# A Helical Minibinder Against a DnaB-like N-terminal Domain

A phenylalanine on a loop marked one end of the site on this target, the DNA helicase DnaB-like N-terminal domain-containing protein of Mesobacillus zeae. Beside it lay a largely hydrophobic helical surface with charged residues along its rim. All structures and binding effects described here were computed, and none was measured in a laboratory.

Target sequence: MKMEGQGCAGLSIFYEEGECMENCEGAVLEAEENFVGMLLLFPERVRECIIAADQLVCGKLRRLFEVILSLDEQGIPVDVFSIVSEVGTEKLESIGGIRYMVDIAVKVPFDANFYDCQYIVSDFDWQRRRE

Starting binder, 69 residues: QRSEEEEREEEMRYIERLIEFFIRVSIFIAAMAQEEEDEEEEEEVEELLEEAIEAIRARVERFRARLSQ

The two are predicted to dock like this:
């Protein structure tokens, strides 16, 4: 017997309604926000990242993830101060400002799974590349 | 199969990190507000802090409810 639950999750689009695609995009954004939000709370988990920044769809989250990866590569502890210093105050809006970082950090569900969020992002990236 | 104890420990870790994150953000915002004399930015800072405090309080209250069960 073959259970295709995991494989079907990335292909559950195109019923006759656009709602399915809109819900898939919302779920991907939520996964991206939870993933980056967990990195803001648990920056040491950067070592557990299996996705790259260019796989994220949201520009602000992609940029923020790039900054986090850069700081880690430099051996600089990741926090609000180091993130702002790396981005520069004149470009802070490119990551949504301090407000956006607070928003995604406080919204992280305590039962969020760091790897599941990354799998959702990766599956959607694969789907996009196939067209 | 995760025990209730493991779930409480995980939730406690998230709460502790969220409080630590908020403290660092508060320090950063206070430093920025001290350099900025703009009344509009001071109001924005106050609103952000109030929202964060409410979000943290809600998570702490959920945690307390789980402890009392």

The binder's first helix ran along the site from the target's loop phenylalanine, Phe110, to its Phe81, while the second helix lay against target Arg99, Val102 and Val106. Each mutant was compared with the reference, the best design up to that point.

## 1. F21Q and F28A

Together, F21Q and F28A were predicted to weaken binding greatly. Binder Phe21 had nestled among target Leu40, Leu41, Met101, Val102 and Ala105, and binder Phe28 against target Val80, Phe81, Val84 and Ile98. The mutant could not be placed reliably on the target. Polar glutamine and small alanine probably left too little hydrophobic surface to anchor the helix.

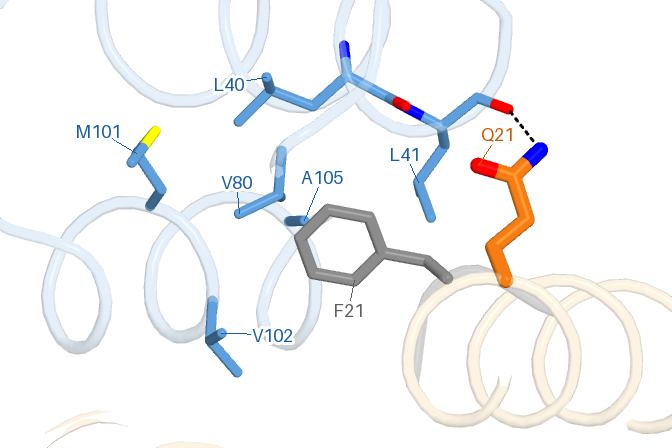
The F21Q swap near target Leu40, Leu41, Met101, Val102 and Ala105, with the old side chain gray, the new one orange and target residues blue. Dashes in these pictures mark polar contacts in a single prediction; the text counts only contacts that most of the models share.

## 2. R17Q and V25M

The mutant carrying R17Q and V25M was predicted to weaken binding. Binder Arg17 had formed a salt bridge with target Glu44 and a hydrogen bond to the target's Leu41 backbone. Glutamine lost both, though it still touched target Leu41 and Phe42. Methionine kept binder Val25's contacts with target Val80 and Val102 and added Ile98. The lost polar bonds were a plausible cause, but neither swap was tested alone.

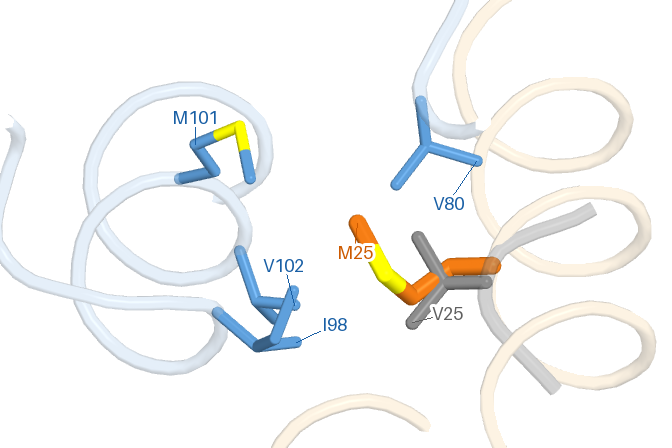
V25M beside target Val80, Ile98, Met101 and Val102.

## 3. F28L

F28L left predicted binding about the same. Leucine met the same target residues as phenylalanine, Val80, Phe81, Val84 and Ile98, and binder Met32 now reached target Ile98. This patch apparently did not require an aromatic ring. The starting design remained the reference.

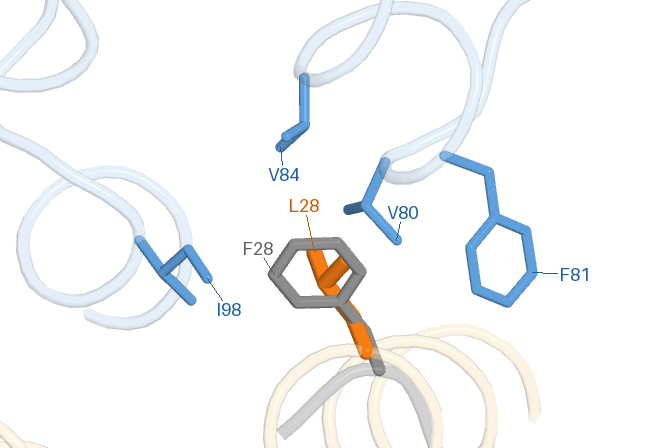
F28L among target Val80, Phe81, Val84 and Ile98.

## 4. E11K

Weaker binding was predicted for E11K. This charge reversal in the first helix preserved the contact with target Phe110, and binder Tyr14 even gained a hydrogen bond to the target's Val108 backbone. The contacts did not explain the result.

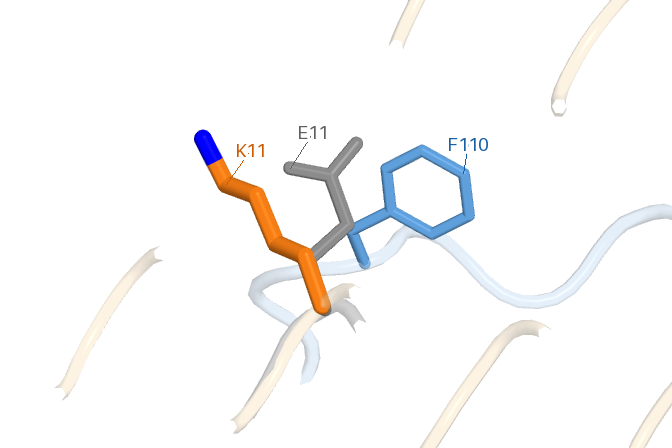
E11K next to target Phe110.

## 5. Y14F and F28L

Combining Y14F with F28L made no appreciable difference to predicted binding. Without its hydroxyl, the ring at binder position 14 still lay against target Phe42, Val108 and Phe110, exchanging Met38 for Leu41. Binder Leu28 behaved as before. The hydroxyl seemed dispensable, and neither swap was kept.

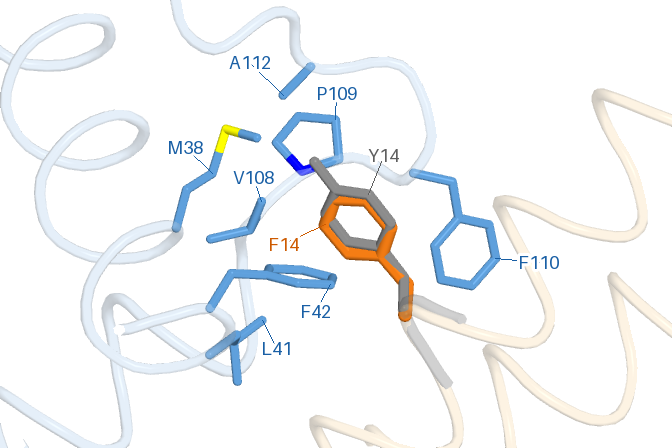
Y14F with target Met38, Leu41, Phe42, Val108 and Phe110.

## 6. V45Y

V45Y, in the second helix, was predicted to strengthen binding. Neither valine nor tyrosine made lasting contact with the target. Elsewhere, binder Leu18 gained target Ala105, while binder Leu48 lost target Val102. Any benefit may have been indirect, perhaps through the seating of the helices. This mutant became the reference.

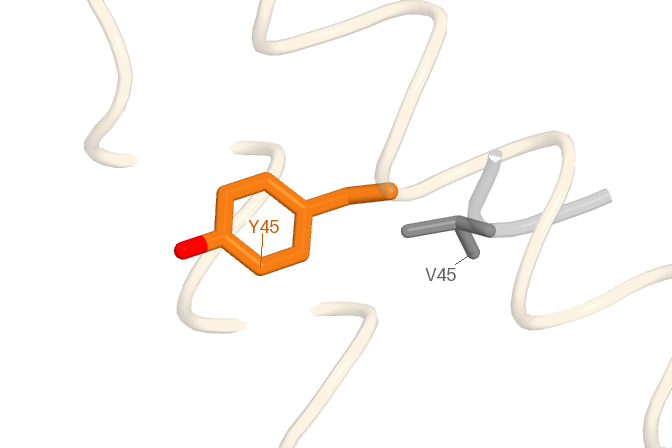
V45Y, with no target residue near enough to be drawn.

## 7. I29H

The swap I29H was predicted to weaken binding. In the reference, Ile29 of the first helix touched target Ile98, whereas histidine made no persistent target contact. Although binder Phe21 and Phe28 both gained target Val80, a polar ring may have been ill suited to this hydrophobic edge.

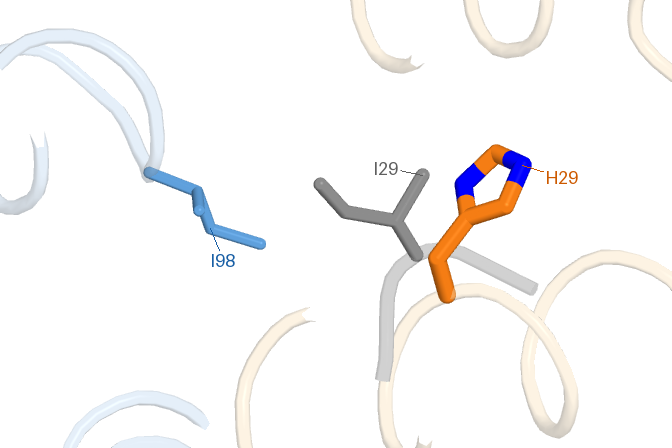
I29H near target Ile98.

## 8. R17Q and R59M

Pairing R17Q with R59M weakened predicted binding. Binder Gln17 again lacked the salt bridge and backbone hydrogen bond, retaining only target Phe42. In the second helix, Arg59 had donated a hydrogen bond to the target's Val108 backbone, but methionine merely grazed target Val106. Binder Leu18 and Phe21 also lost contacts, suggesting that the polar bonds had helped seat the hydrophobic center.

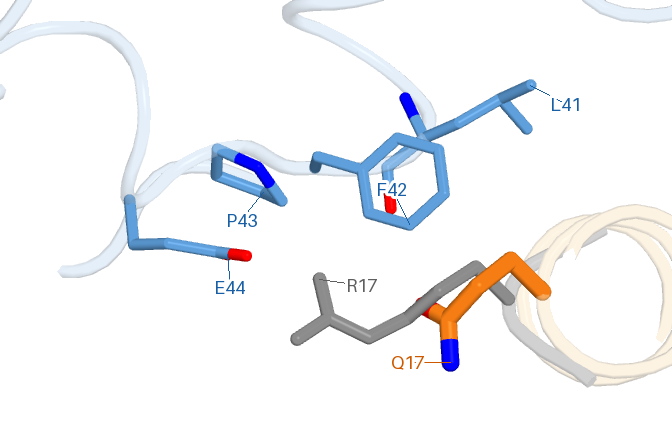
R17Q beside target Leu41, Phe42, Pro43 and Glu44.

## 9. R59I and R66E

With R59I and R66E, binding was predicted to weaken. Isoleucine could not replace binder Arg59's hydrogen bond to target Val108, and glutamate gave up binder Arg66's contact with target Phe110. Neither new residue engaged the target consistently. This end of the second helix probably lost its hold on the loop, though the share of each swap was unknown.

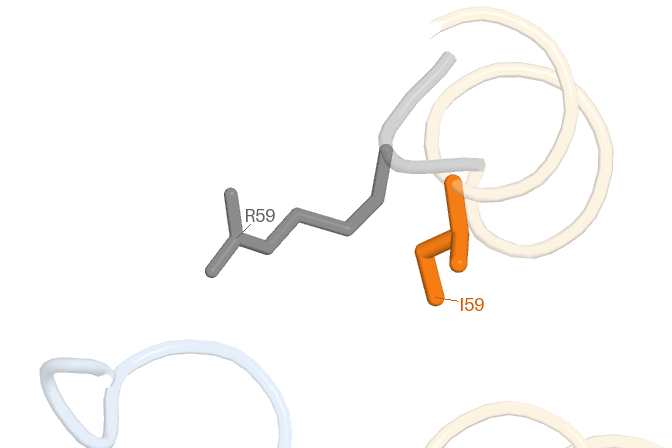
R59I, with the old binder superimposed on the new pose and no target residue close enough to show.

## 10. F21I

On its own, F21I was predicted to weaken binding severely. Phenylalanine had spanned target Leu40, Leu41, Met101, Val102 and Ala105, but isoleucine reached only Leu41. New contacts elsewhere, including binder Ile15 with target Phe110, did not compensate. Hydrophobicity alone was apparently insufficient here, since the shorter, branched side chain could not cover the same surface.

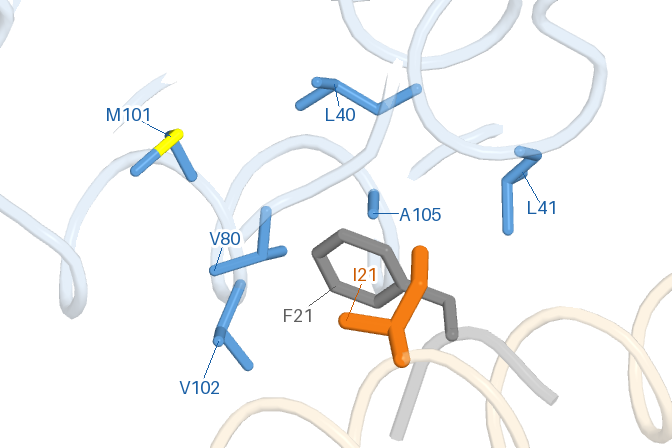
F21I amid target Leu40, Leu41, Val80, Met101, Val102 and Ala105.

## 11. M12L and Y14T

M12L and Y14T together were predicted to strengthen binding. Binder position 12 had no stable target contact before or after. Binder Tyr14 had touched target Leu41, Phe42, Val108 and Phe110 and bonded to the Val108 backbone, whereas threonine kept only Phe110.

Meanwhile, binder Arg13, Tyr45 and Leu48 gained target Phe42, Ile98 and Val102, respectively, and binder Ile29 lost target Ile98. Removing the bulky ring may have let the binder settle differently, but neither swap could be credited separately. Both entered the reference.

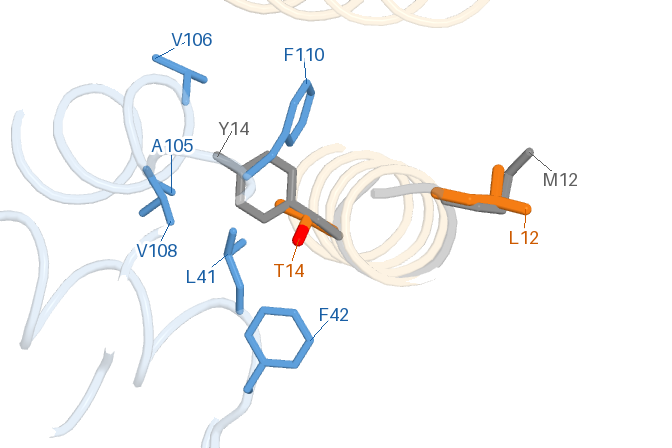
Y14T and M12L, shown with target Leu41, Phe42, Val108 and Phe110.

## 12. I29L

Predicted binding was essentially unchanged by I29L, and the reference stood. Leucine restored the contact with target Ile98, while binder Tyr45 lost its own. Touching Ile98 from position 29 thus seemed optional, suggesting that histidine's earlier penalty involved more than a missing contact.

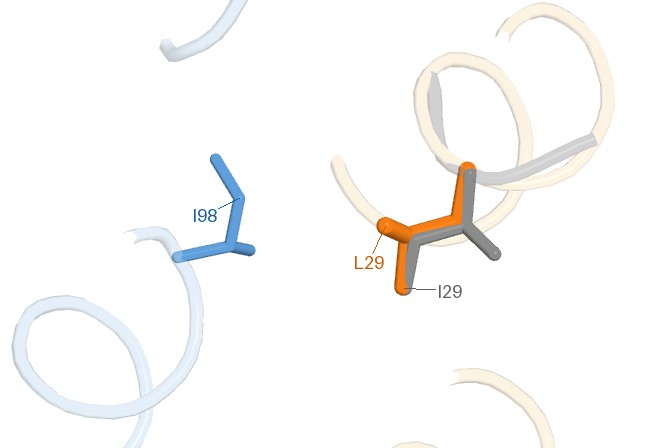
I29L beside target Ile98.

## 13. E11K

Made in the current reference, E11K was predicted to weaken binding sharply. Lysine still touched target Phe110, but binder Val25 and Leu48 lost target Val102, and binder Tyr45 lost target Ile98. These distant changes offered no direct explanation, although lysine had now fared worse than glutamate in two backgrounds.

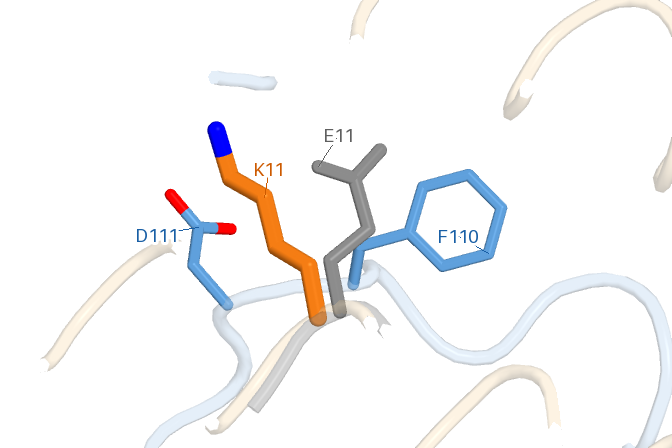
E11K with target Phe110 and Asp111.

## 14. Y45F and L48Q

For Y45F with L48Q, the prediction was much weaker binding. Binder Leu48 had rested against target Ile98, Arg99 and Val102, but glutamine kept only Arg99. Binder Phe45 also lacked the tyrosine's contact with target Ile98. An amide facing aliphatic side chains was a likely liability, though the missing hydroxyl could also have mattered.

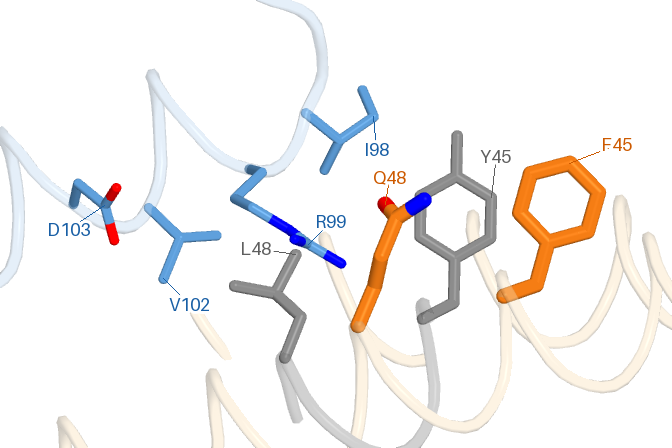
L48Q and Y45F near target Ile98, Arg99, Val102 and Asp103.

## 15. E11R and R59E

The charge reversals E11R and R59E were predicted to weaken binding greatly. Both new side chains touched target Phe110, but binder Arg59's hydrogen bonds to the backbone of target Val106 and Val108 disappeared. A carboxylate cannot donate hydrogen bonds to carbonyl oxygens. The positive charge at binder position 11 may have added to the penalty, as the lysine mutants suggested.

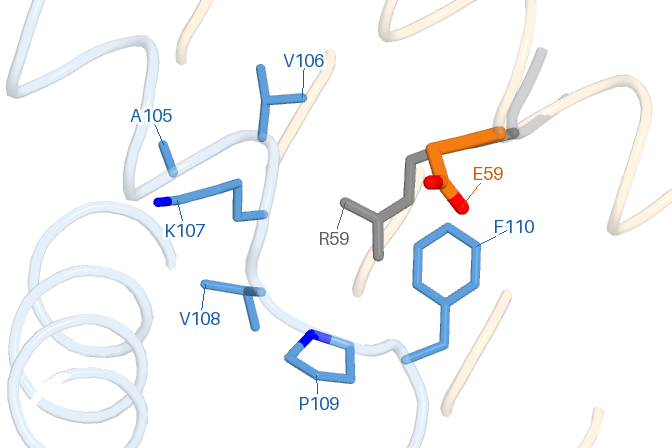
R59E beside the target segment from Ala105 to Phe110.

## 16. F28L and R59K

Stronger binding was predicted for F28L with R59K, and this mutant became the reference. Binder Leu28 kept target Phe81, Val84 and Ile98 and added Val80, while binder Met32 gained target Ile98. Binder Lys59 lost the bond to target Val106 but preserved the Val108 hydrogen bond and the Phe110 contact.

Binder Thr14 left target Phe110, and binder Arg24 lost its salt bridge with target Asp79. F28L had been neutral earlier, but in a different background, so the gain could not be assigned to lysine alone.

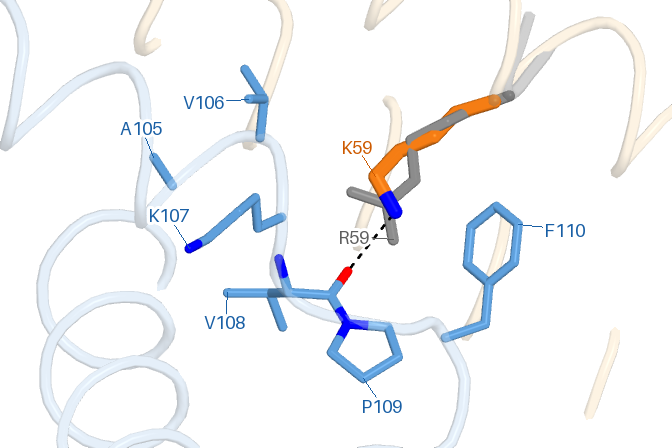
R59K with target Val106, Val108 and Phe110.

## What the target favored

The best design carried M12L, Y14T, F28L, V45Y and R59K. It had a confidently modelled interface and was predicted to bind far more strongly than the starting design.

Final binder: QRSEEEEREEELRTIERLIEFFIRVSILIAAMAQEEEDEEEEEEYEELLEEAIEAIRAKVERFRARLSQ

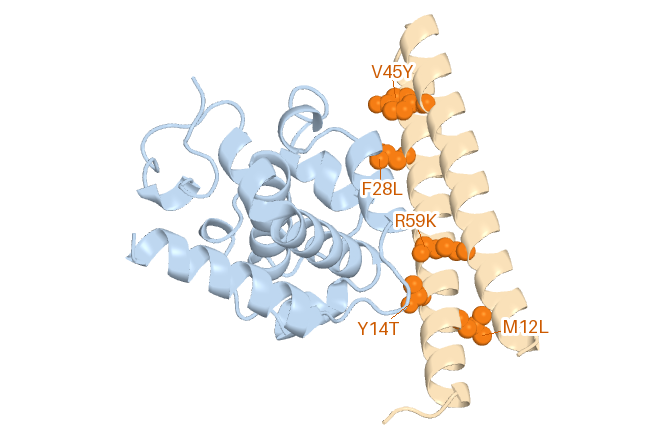
The final complex, with the target pale blue, the binder pale orange and side chains that differ from the start as orange spheres.

The predictions favored a hydrophobic center, with a broad aromatic ring at binder position 21 between target Leu41 and Val102. Leucine or phenylalanine suited binder position 28, facing target Phe81 and Val84. The best design also retained binder Leu48 against target Ile98 and Val102, with tyrosine at binder position 45.

At the rim, the predictions favored glutamate at binder position 11, while position 14 needed no ring. Mutants with paired swaps pointed to arginine at binder position 17, for target Glu44 and the Leu41 backbone, and to a long, positive hydrogen-bond donor at binder position 59, for the target's Val108 backbone.

The changes to avoid, by these predictions, were shrinking binder Phe21, placing polar residues at binder positions 29 or 48, making position 11 positive, and removing the charged donors at positions 17 and 59.